Interviewer: The target is 7,8-dihydroneopterin aldolase from Gammaproteobacteria.

Target sequence: MDCVFIEGLEVEAIIGVLDWERTVEQRLLVDLDLGWDNRRPATSGALEDALDYAAVAGVARDCLREGRFHLLETAAEELASVLNERFGVTYRRIVLRKPGAVPGTKSVGVTIVRGGEA

Starting minibinder: GPEREGMTPAEAEAEATRRIPQLLVRKEIPIAAVREKNAGGDPEYVAHQVQRIRETAAFSIDVTKDRLLN

In silico complex, binder last:
């Protein structure tokens, strides 16, 4: 299935349940794979047929920055909803990572997939 | 954004550098709170939470530079 992707988007966000996590912004890493028929823009040459990945990144950053989420699961679900609403993408694979949240790990995180067989 | 709405990269670097002491001082409050709340608790847990808070400072500096370039 054709996708447009964003890899390694860094967002400064309030995330987590610990007391300090409610007041200290943390680095959150975002990967997105979004279903899109790339043959359309490849054939037409028209920019409006392509998924605007810069706008996607901006919307994703704003969603996570403004949401002040407690759980990564909630953040991922809300981001999936927003991307569907704003861009009409059906297939969405979202990975959110918290670097260093557990001793001895590079990161911990969640992956969700929505839309299935886009 | 347009160049007229933000700083040059060199100016943003200099301004972010001037703000480093403020960014670091802001981290001392939550660090103190973690130590106080966990007094008598697991010292390795506290050390790890303090490290996590301190590590946010480098990213806050990077974000500050990006905002100034805006």
């Amino acid at each position: 299935m054709d996708c447009v992707f964003i890899e390694g988007l860094e967002v400064e966000a309030i995330i987590g349940v610990l007391d300090w996590e409610r007041t200290v912004e943390q680095r959150l890493l975002v990967d997105l794979d979004l279903g899109w028929d790339n043959r359309r823009p490849a054939t037409s040459g028209a920019l409006e047929d392509a998924l605007d990945y810069a706008a996607v990144a901006g919307v994703a950053r704003d969603c996570l920055r403004e949401g002040r989420f407690h759980l990564l699961e909630t953040a991922a679900e809300e981001l999936a909803s927003v991307l569907n609403e704003r861009f009409g993408v059906t297939y969405r694979r979202i990975v959110l990572r918290k670097p260093g949240a557990v001793p001895g790990t590079k990161s911990v995180g969640v992956t969700i997939v929505r839309g299935g067989e886009a | 954004g347009p160049e007229r709405e933000g700083m040059t990269p060199a100016e943003a670097e200099a301004e972010a550098t001037r703000r480093i002491p403020q960014l670091l001082v802001r981290k001392e409050i939550p660090i103190a709170a973690v130590r106080e709340k966990n007094a008598g608790g697991d010292p390795e847990y506290v050390a790890h939470q303090v490290q996590r808070i301190r590590e946010t400072a480098a990213f806050s500096i990077d974000v500050t530079k990006d905002r100034l370039l805006n």

Designer: Every structure and outcome here is a computer prediction, not a laboratory measurement.

Interviewer: The first round mutates the binder's Arg52 to Ala. Briefly, what does that do to predicted binding?

Designer: It impairs it severely, so the starting design stays. From the binder's second helix, Arg52 packs against the target's Trp20 and Ala101, forms a salt bridge with Glu21 and hydrogen-bonds to Gln26, despite the like charge of Lys98 nearby. Alanine has neither the reach nor the charge for this, and the model can no longer place the binder reliably.

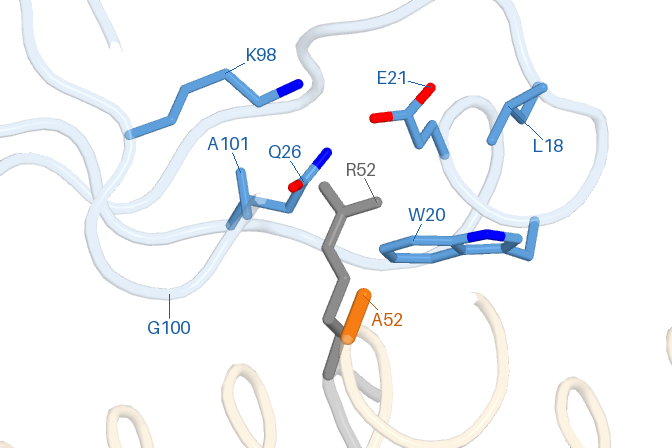
Arg52 to Ala near the target's Trp20, Glu21 and Gln26, with the old side chain gray, the new one orange and target residues blue. Each close-up shows one of several predicted models, with close polar atoms joined by dashes; the text counts only contacts that most of the models share.

Interviewer: Do Phe59 to Met and Arg67 to Tyr together reduce the binder's predicted affinity?

Designer: Yes, it seems to fall sharply, and both are dropped. Further along the second helix, Phe59 lies against the target's strand residues Glu10, Val11, Glu12 and Arg27, while Arg67 pairs with Glu12. The variant has no dependable pose. Losing the flat ring, the positive charge or both could be responsible.

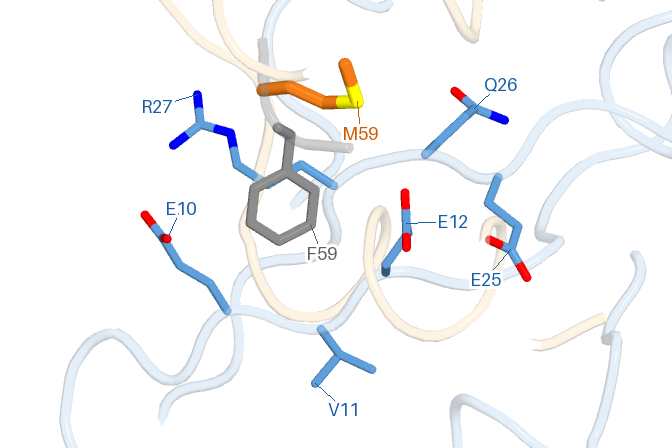
Phe59 to Met, overlaid on the earlier pose, by the target's Glu10, Val11, Glu12 and Arg27.

Interviewer: Up, down or flat: modelled binding after Ile53 to Thr?

Designer: Far down, so isoleucine stays. Ile53, also in the second helix, packs against the target's Trp20. Threonine is smaller and brings a hydroxyl to a greasy contact, which may be why the binder's position becomes uncertain.

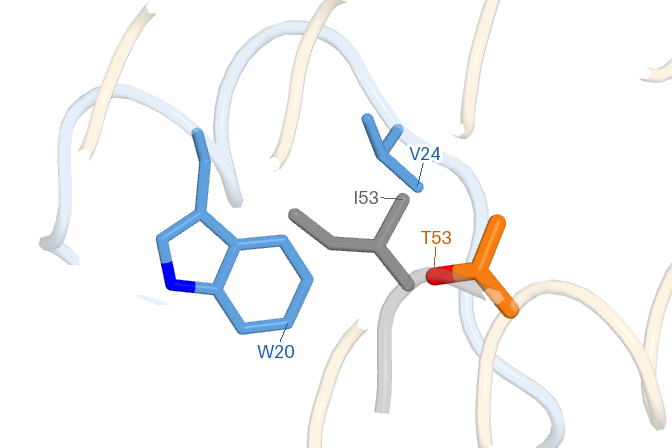
Ile53 to Thr beside the target's Trp20 and Val24.

Interviewer: Is the predicted effect of Arg52 to Glu with Thr56 to Glu positive, negative or null?

Designer: Strongly negative, and neither is kept. The partner of the target's Glu21 now shares its charge, and Thr56, which rests on the target's Val24 and Gln26, becomes acidic too. No convincing complex emerges. Repulsion is plausible, although removing Arg52 is already damaging by itself.

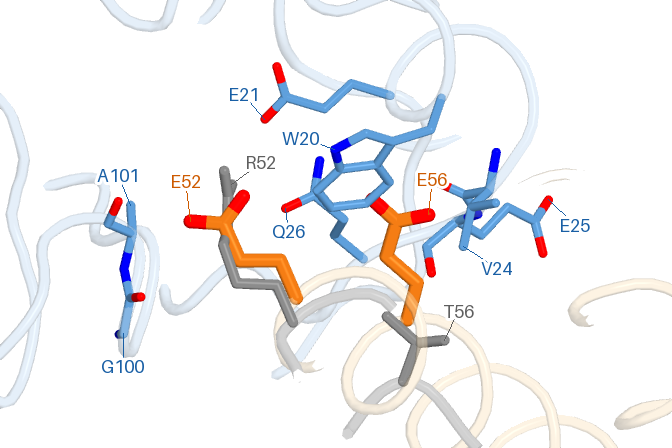
Arg52 to Glu and Thr56 to Glu, overlaid on the earlier pose, near the target's Trp20, Glu21, Val24 and Gln26.

Interviewer: What does Phe59 to Leu do to computed binding?

Designer: It impairs it, so phenylalanine stays. Leucine still touches the target's Glu12 and Arg27 but misses Glu10 and Val11. The binder's Ser60 also loses its hydrogen bond to Glu12, and Val63 its packing there. A broad ring probably covers these strands better than a short, branched chain.

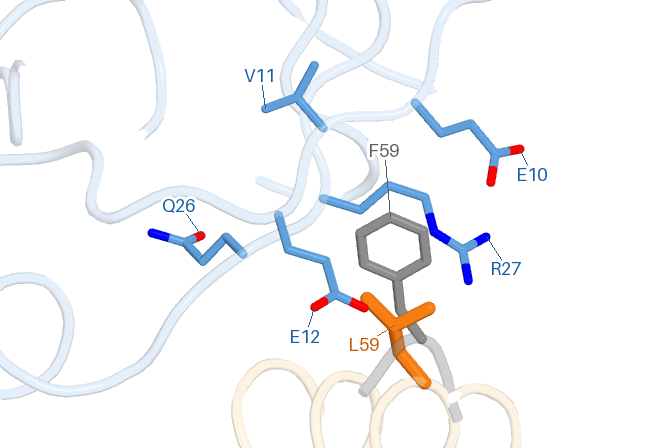
Phe59 to Leu against the target's Glu10, Val11, Glu12 and Arg27.

Interviewer: Does Lys37 to Gly reduce predicted affinity?

Designer: No, it seems steady, and without a gain the mutation isn't adopted. Lys37, in the binder's first helix, forms a salt bridge with the target's Asp19. Glycine makes no lasting contact, and the binder's Val63 slips off Glu12. Apparently neither interaction contributes much.

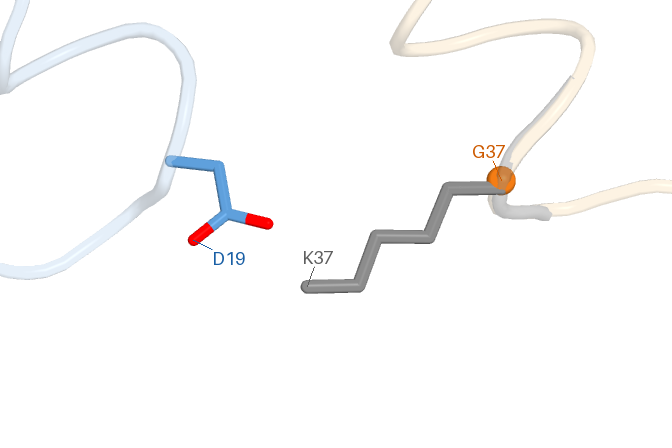
Lys37 to Gly near the target's Asp19.

Interviewer: And Lys37 to Glu: is expected binding up, down or flat?

Designer: Flat, so we keep lysine. The salt bridge gives way to a negative charge close to the target's Asp19. Tolerating even that reversal suggests a forgiving spot, perhaps because water screens the charges.

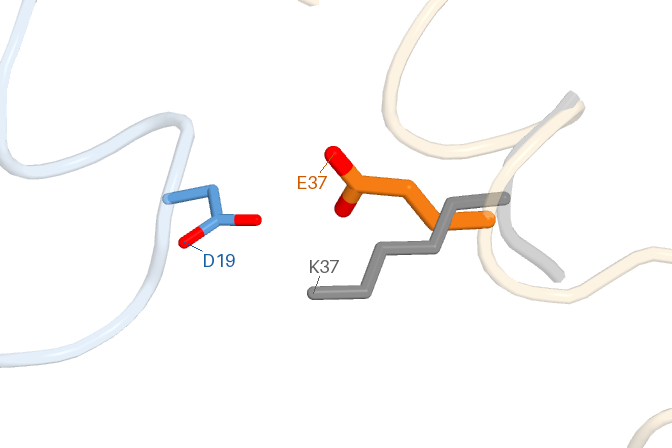
Lys37 to Glu near the target's Asp19.

Interviewer: Is the modelled effect of Ile53 to Leu with Phe59 to Tyr positive, negative or null?

Designer: Negative, and the pair is set aside. Leu53 keeps the target's Trp20 and adds Val24, which the binder's Lys27 also reaches. Tyr59 hydrogen-bonds to Glu10 but loses Val11, while the binder's Thr56 and Val63 come off Gln26 and Glu12, respectively. These mixed changes don't single out either mutation.

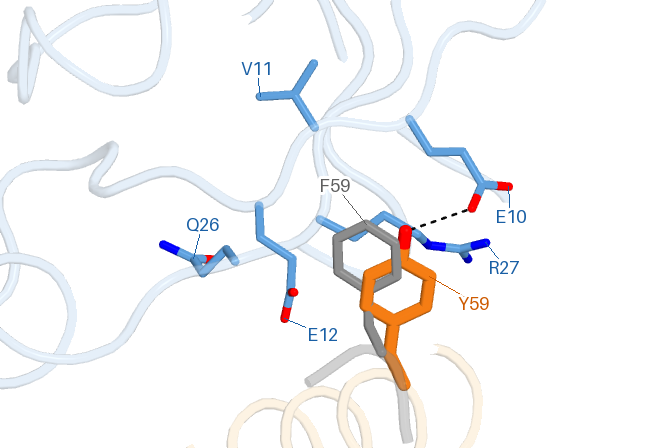
Phe59 to Tyr by the target's Glu10, Val11, Glu12 and Arg27.

Interviewer: Briefly, Phe59 to Glu and predicted binding?

Designer: It impairs it badly, and we discard it. The model finds no settled placement. An acid replaces the ring that lies on the target's Glu10 and Glu12, so it likely combines lost packing with repulsion.

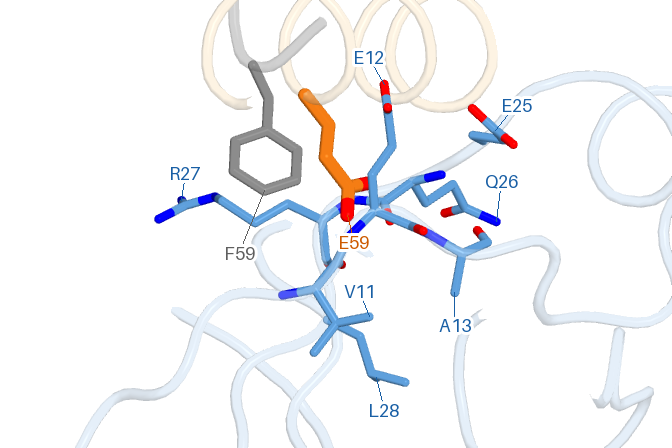
Phe59 to Glu, overlaid on the earlier pose, near the target's Val11, Glu12 and Arg27.

Interviewer: Do His48 to Asn and Arg67 to Glu reduce computed affinity?

Designer: Yes, it seems to drop steeply, leaving the starting design in place. His48, in the second helix, packs on the target's loop at Val102 and Pro103 and hydrogen-bonds to the Gly100 backbone. Asparagine offers less surface, and Glu67 reverses the charge that pairs with the target's Glu12. Either could account for the unresolved pose.

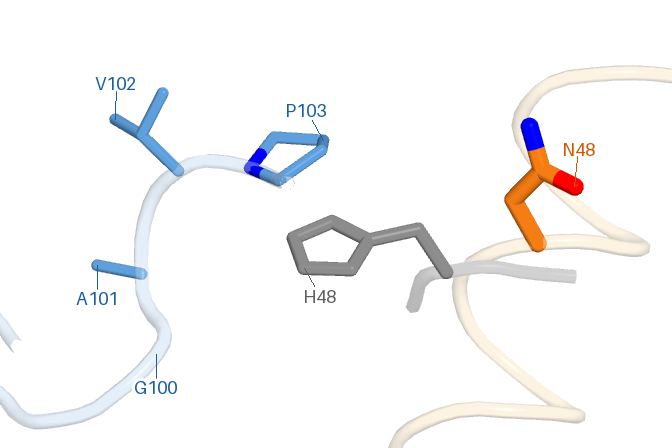
His48 to Asn, overlaid on the earlier pose, beside the target's loop from Gly100 to Pro103.

Interviewer: Up, down or flat: predicted binding after the binder's Ala12 to Gly?

Designer: Up, making this the best design so far, and Gly12 carries forward. The position is in the first helix, and neither residue has a steady contact with the target. Glycine usually destabilizes helices, and the contacts don't explain the gain.

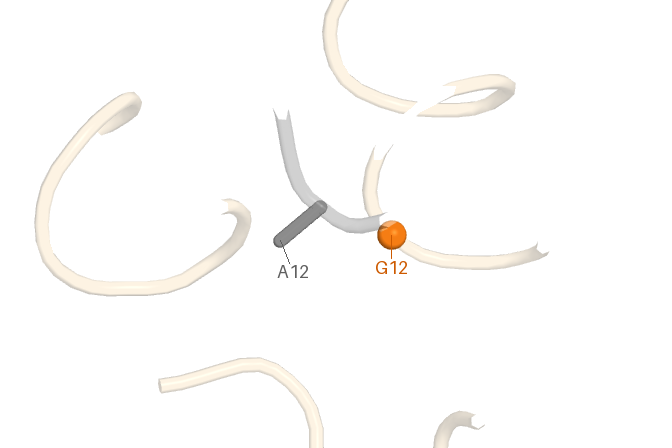
Ala12 to Gly, with the old binder overlaid on the new pose and no target residue close enough to draw.

Interviewer: Is the expected effect of Tyr45 to Phe with Gln49 to Ala positive, negative or null?

Designer: Strongly negative, so both are left behind. In the second helix, Tyr45 only grazes the target's Leu18, whereas Phe45 packs against it. Ala49 touches the target's Trp20 but cannot make glutamine's hydrogen bond to it, and the binder's Lys37 adds packing on Asp19. I suspect the lost hydrogen bond, though the mutations aren't tested separately.

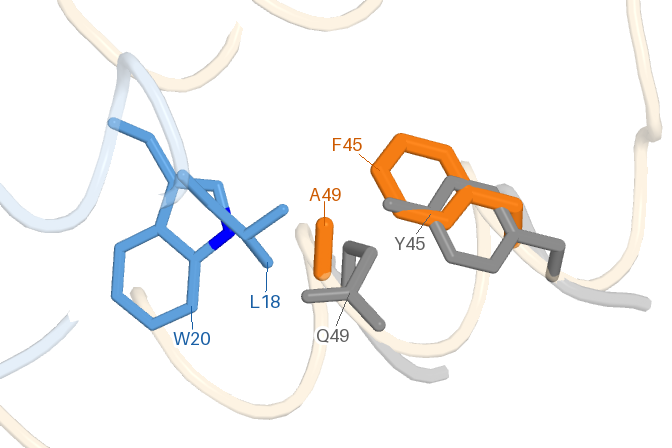
Tyr45 to Phe and Gln49 to Ala by the target's Leu18 and Trp20.

Interviewer: What does His48 to Phe do to modelled binding?

Designer: It has no real effect, so histidine stays for now. Phenylalanine gives up the hydrogen bond to the target's Gly100, keeps Val102 and Pro103, and adds Ala101. On this nonpolar loop, the extra packing may offset the missing bond.

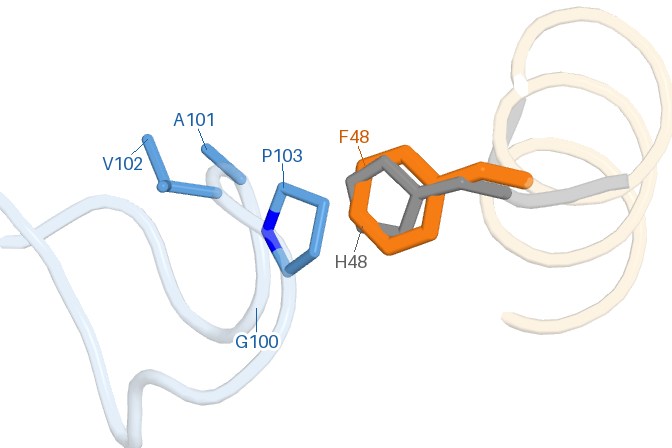
His48 to Phe against the target's loop from Gly100 to Pro103.

Interviewer: With Gly12 in the binder, does Ile53 to Thr reduce predicted affinity?

Designer: Yes, it seems to plunge again, and isoleucine remains. The model loses track of how the partners meet. In both backgrounds, the target's Trp20 appears to need a larger, more hydrophobic neighbor than threonine.

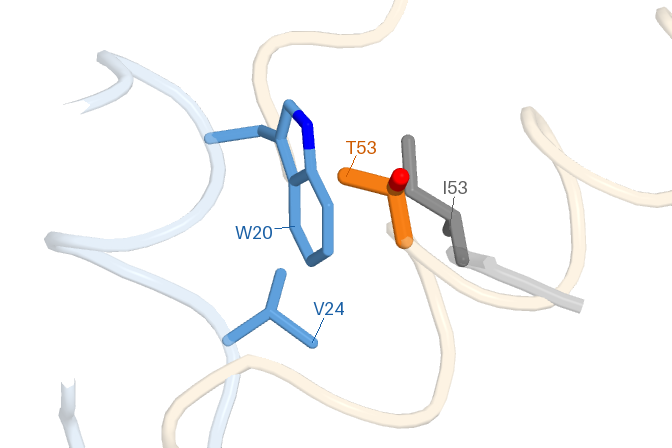
Ile53 to Thr, overlaid on the earlier pose, near the target's Trp20 and Val24.

Interviewer: Up, down or flat: computed binding after Val34 to Ile plus Ile53 to Thr?

Designer: Far down, and neither is retained. Val34 packs on the target's Trp20 from the first helix, but enlarging it doesn't restore a trustworthy pose. Since Thr53 does such damage alone, we learn little about Ile34 itself.

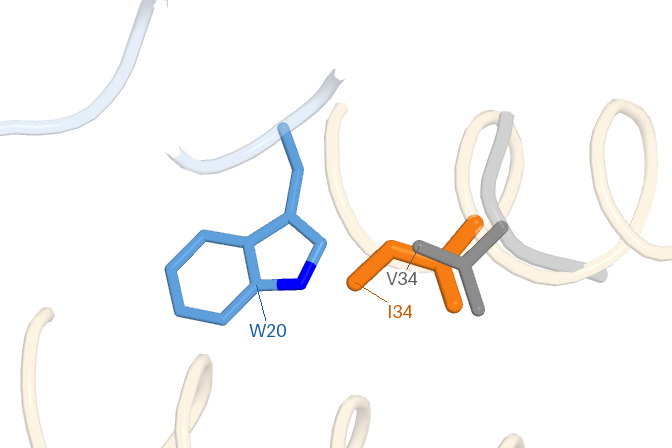
Val34 to Ile, overlaid on the earlier pose, beside the target's Trp20.

Interviewer: Is the predicted effect of His48 to Ile with Thr56 to Arg positive, negative or null?

Designer: Strongly negative, so the best design so far stands. The docking becomes unreliable. Isoleucine removes the ring lying on the target's Val102 and Pro103, while arginine may crowd the space that compact Thr56 occupies beside Gln26. Either might be to blame.

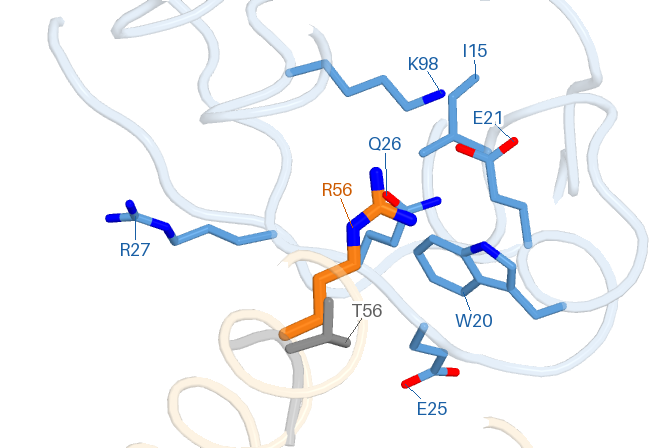
Thr56 to Arg, overlaid on the earlier pose, among the target's Trp20, Glu21, Gln26 and Lys98.

Interviewer: Briefly, Arg52 to Lys and expected binding?

Designer: It impairs it greatly, so arginine stays. Lysine still packs on the target's Trp20, touches Gly100 and hydrogen-bonds to the Pro99 backbone, and the binder's Thr56 picks up Glu25. But the links to Glu21, Gln26 and Ala101 disappear. Charge alone seems insufficient: arginine's longer reach and flat, forked tip probably let it engage several partners at once.

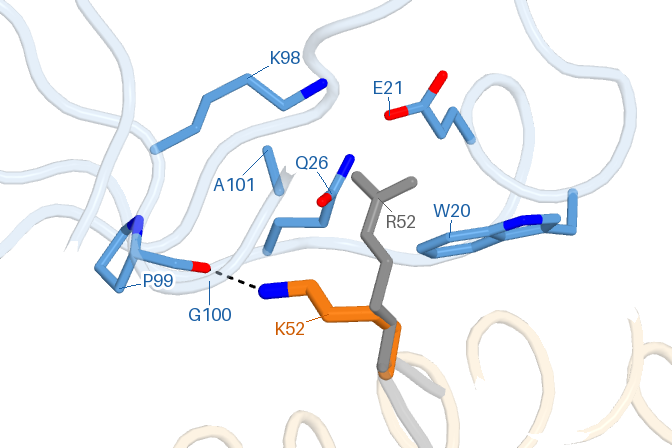
Arg52 to Lys among the target's Trp20, Glu21, Gln26, Pro99 and Gly100.

Interviewer: Do His48 to Phe and Phe59 to Trp together reduce modelled affinity?

Designer: No, it seems to increase, and both join the best design so far. Phe48 again trades the hydrogen bond to the target's Gly100 for packing along Ala101 to Pro103. Trp59 keeps phenylalanine's contacts with the target's Glu10, Glu12 and Arg27 and adds a hydrogen bond to Glu10. Phe48 alone is neutral, which points to tryptophan or the combination. The larger ring may matter more than the bond, which Tyr59 also makes in a variant that fares worse.

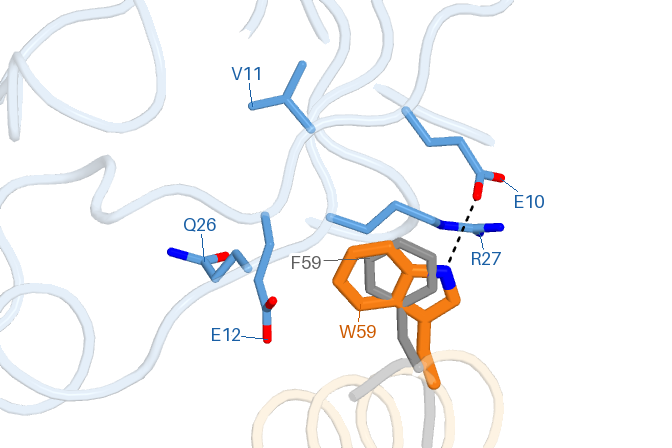
Phe59 to Trp against the target's Glu10, Glu12 and Arg27.

Interviewer: Up, down or flat: predicted binding after Pro30 to Asn?

Designer: Up, and Asn30 is kept. In the first helix, Pro30 touches the target's Val24, whereas asparagine packs on Trp20 and hydrogen-bonds to Thr23. The binder's Arg26 now rests on Thr23 and Val24. Trp59 gains the target's Gln26, although its hydrogen bond to Glu10 goes, as does Ser60's to Glu12. A closer fit around the target's helix may outweigh those losses, and removing proline may also relax the binder's own helix.

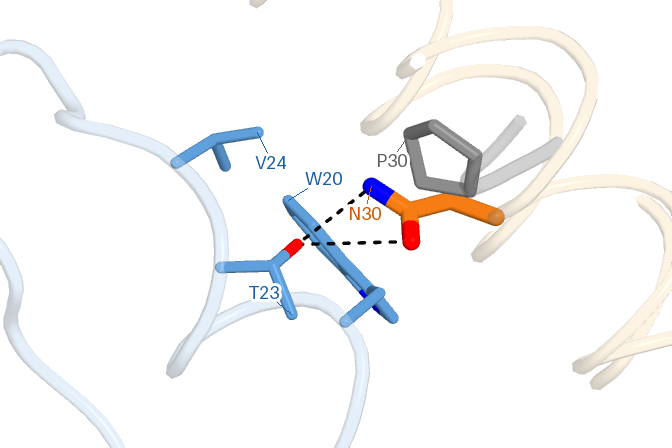
Pro30 to Asn beside the target's Trp20, Thr23 and Val24.

Interviewer: Which design is best overall?

Designer: That last one, which carries Ala12 to Gly, Pro30 to Asn, His48 to Phe and Phe59 to Trp. It is predicted to bind far better than the start, with a confidently modelled interface.

Final sequence: GPEREGMTPAEGEAEATRRIPQLLVRKEINIAAVREKNAGGDPEYVAFQVQRIRETAAWSIDVTKDRLLN

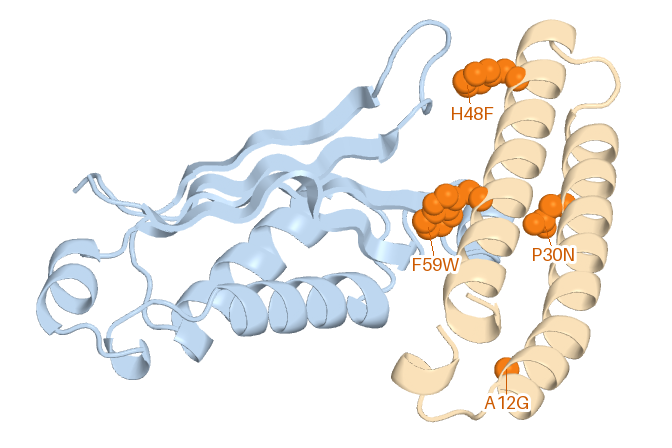
The final complex, with the target pale blue, the binder pale orange and side chains that differ from the start as orange spheres.

Interviewer: So what does this target want from a binder?

Designer: The predictions favor surrounding the target's Trp20. On the binder, that means arginine at 52, which also engages Glu21 and Gln26, a hydrophobic side chain like isoleucine at 53, and asparagine at 30, which reaches Thr23. Glutamine at 49 probably helps through its hydrogen bond.

They also favor a large aromatic at binder position 59, with tryptophan in the best design, across the target's Glu10, Glu12 and Arg27. At 48, either histidine or phenylalanine suits the target's Val102 and Pro103. Keeping the binder's Thr56 and Arg67 looks prudent, though they only change alongside other mutations. Its Lys37 seems dispensable, and its Gly12 helps for reasons unknown.

The predictions argue against replacing Arg52, even with lysine, against threonine at 53, and against leucine or, especially, glutamate at 59.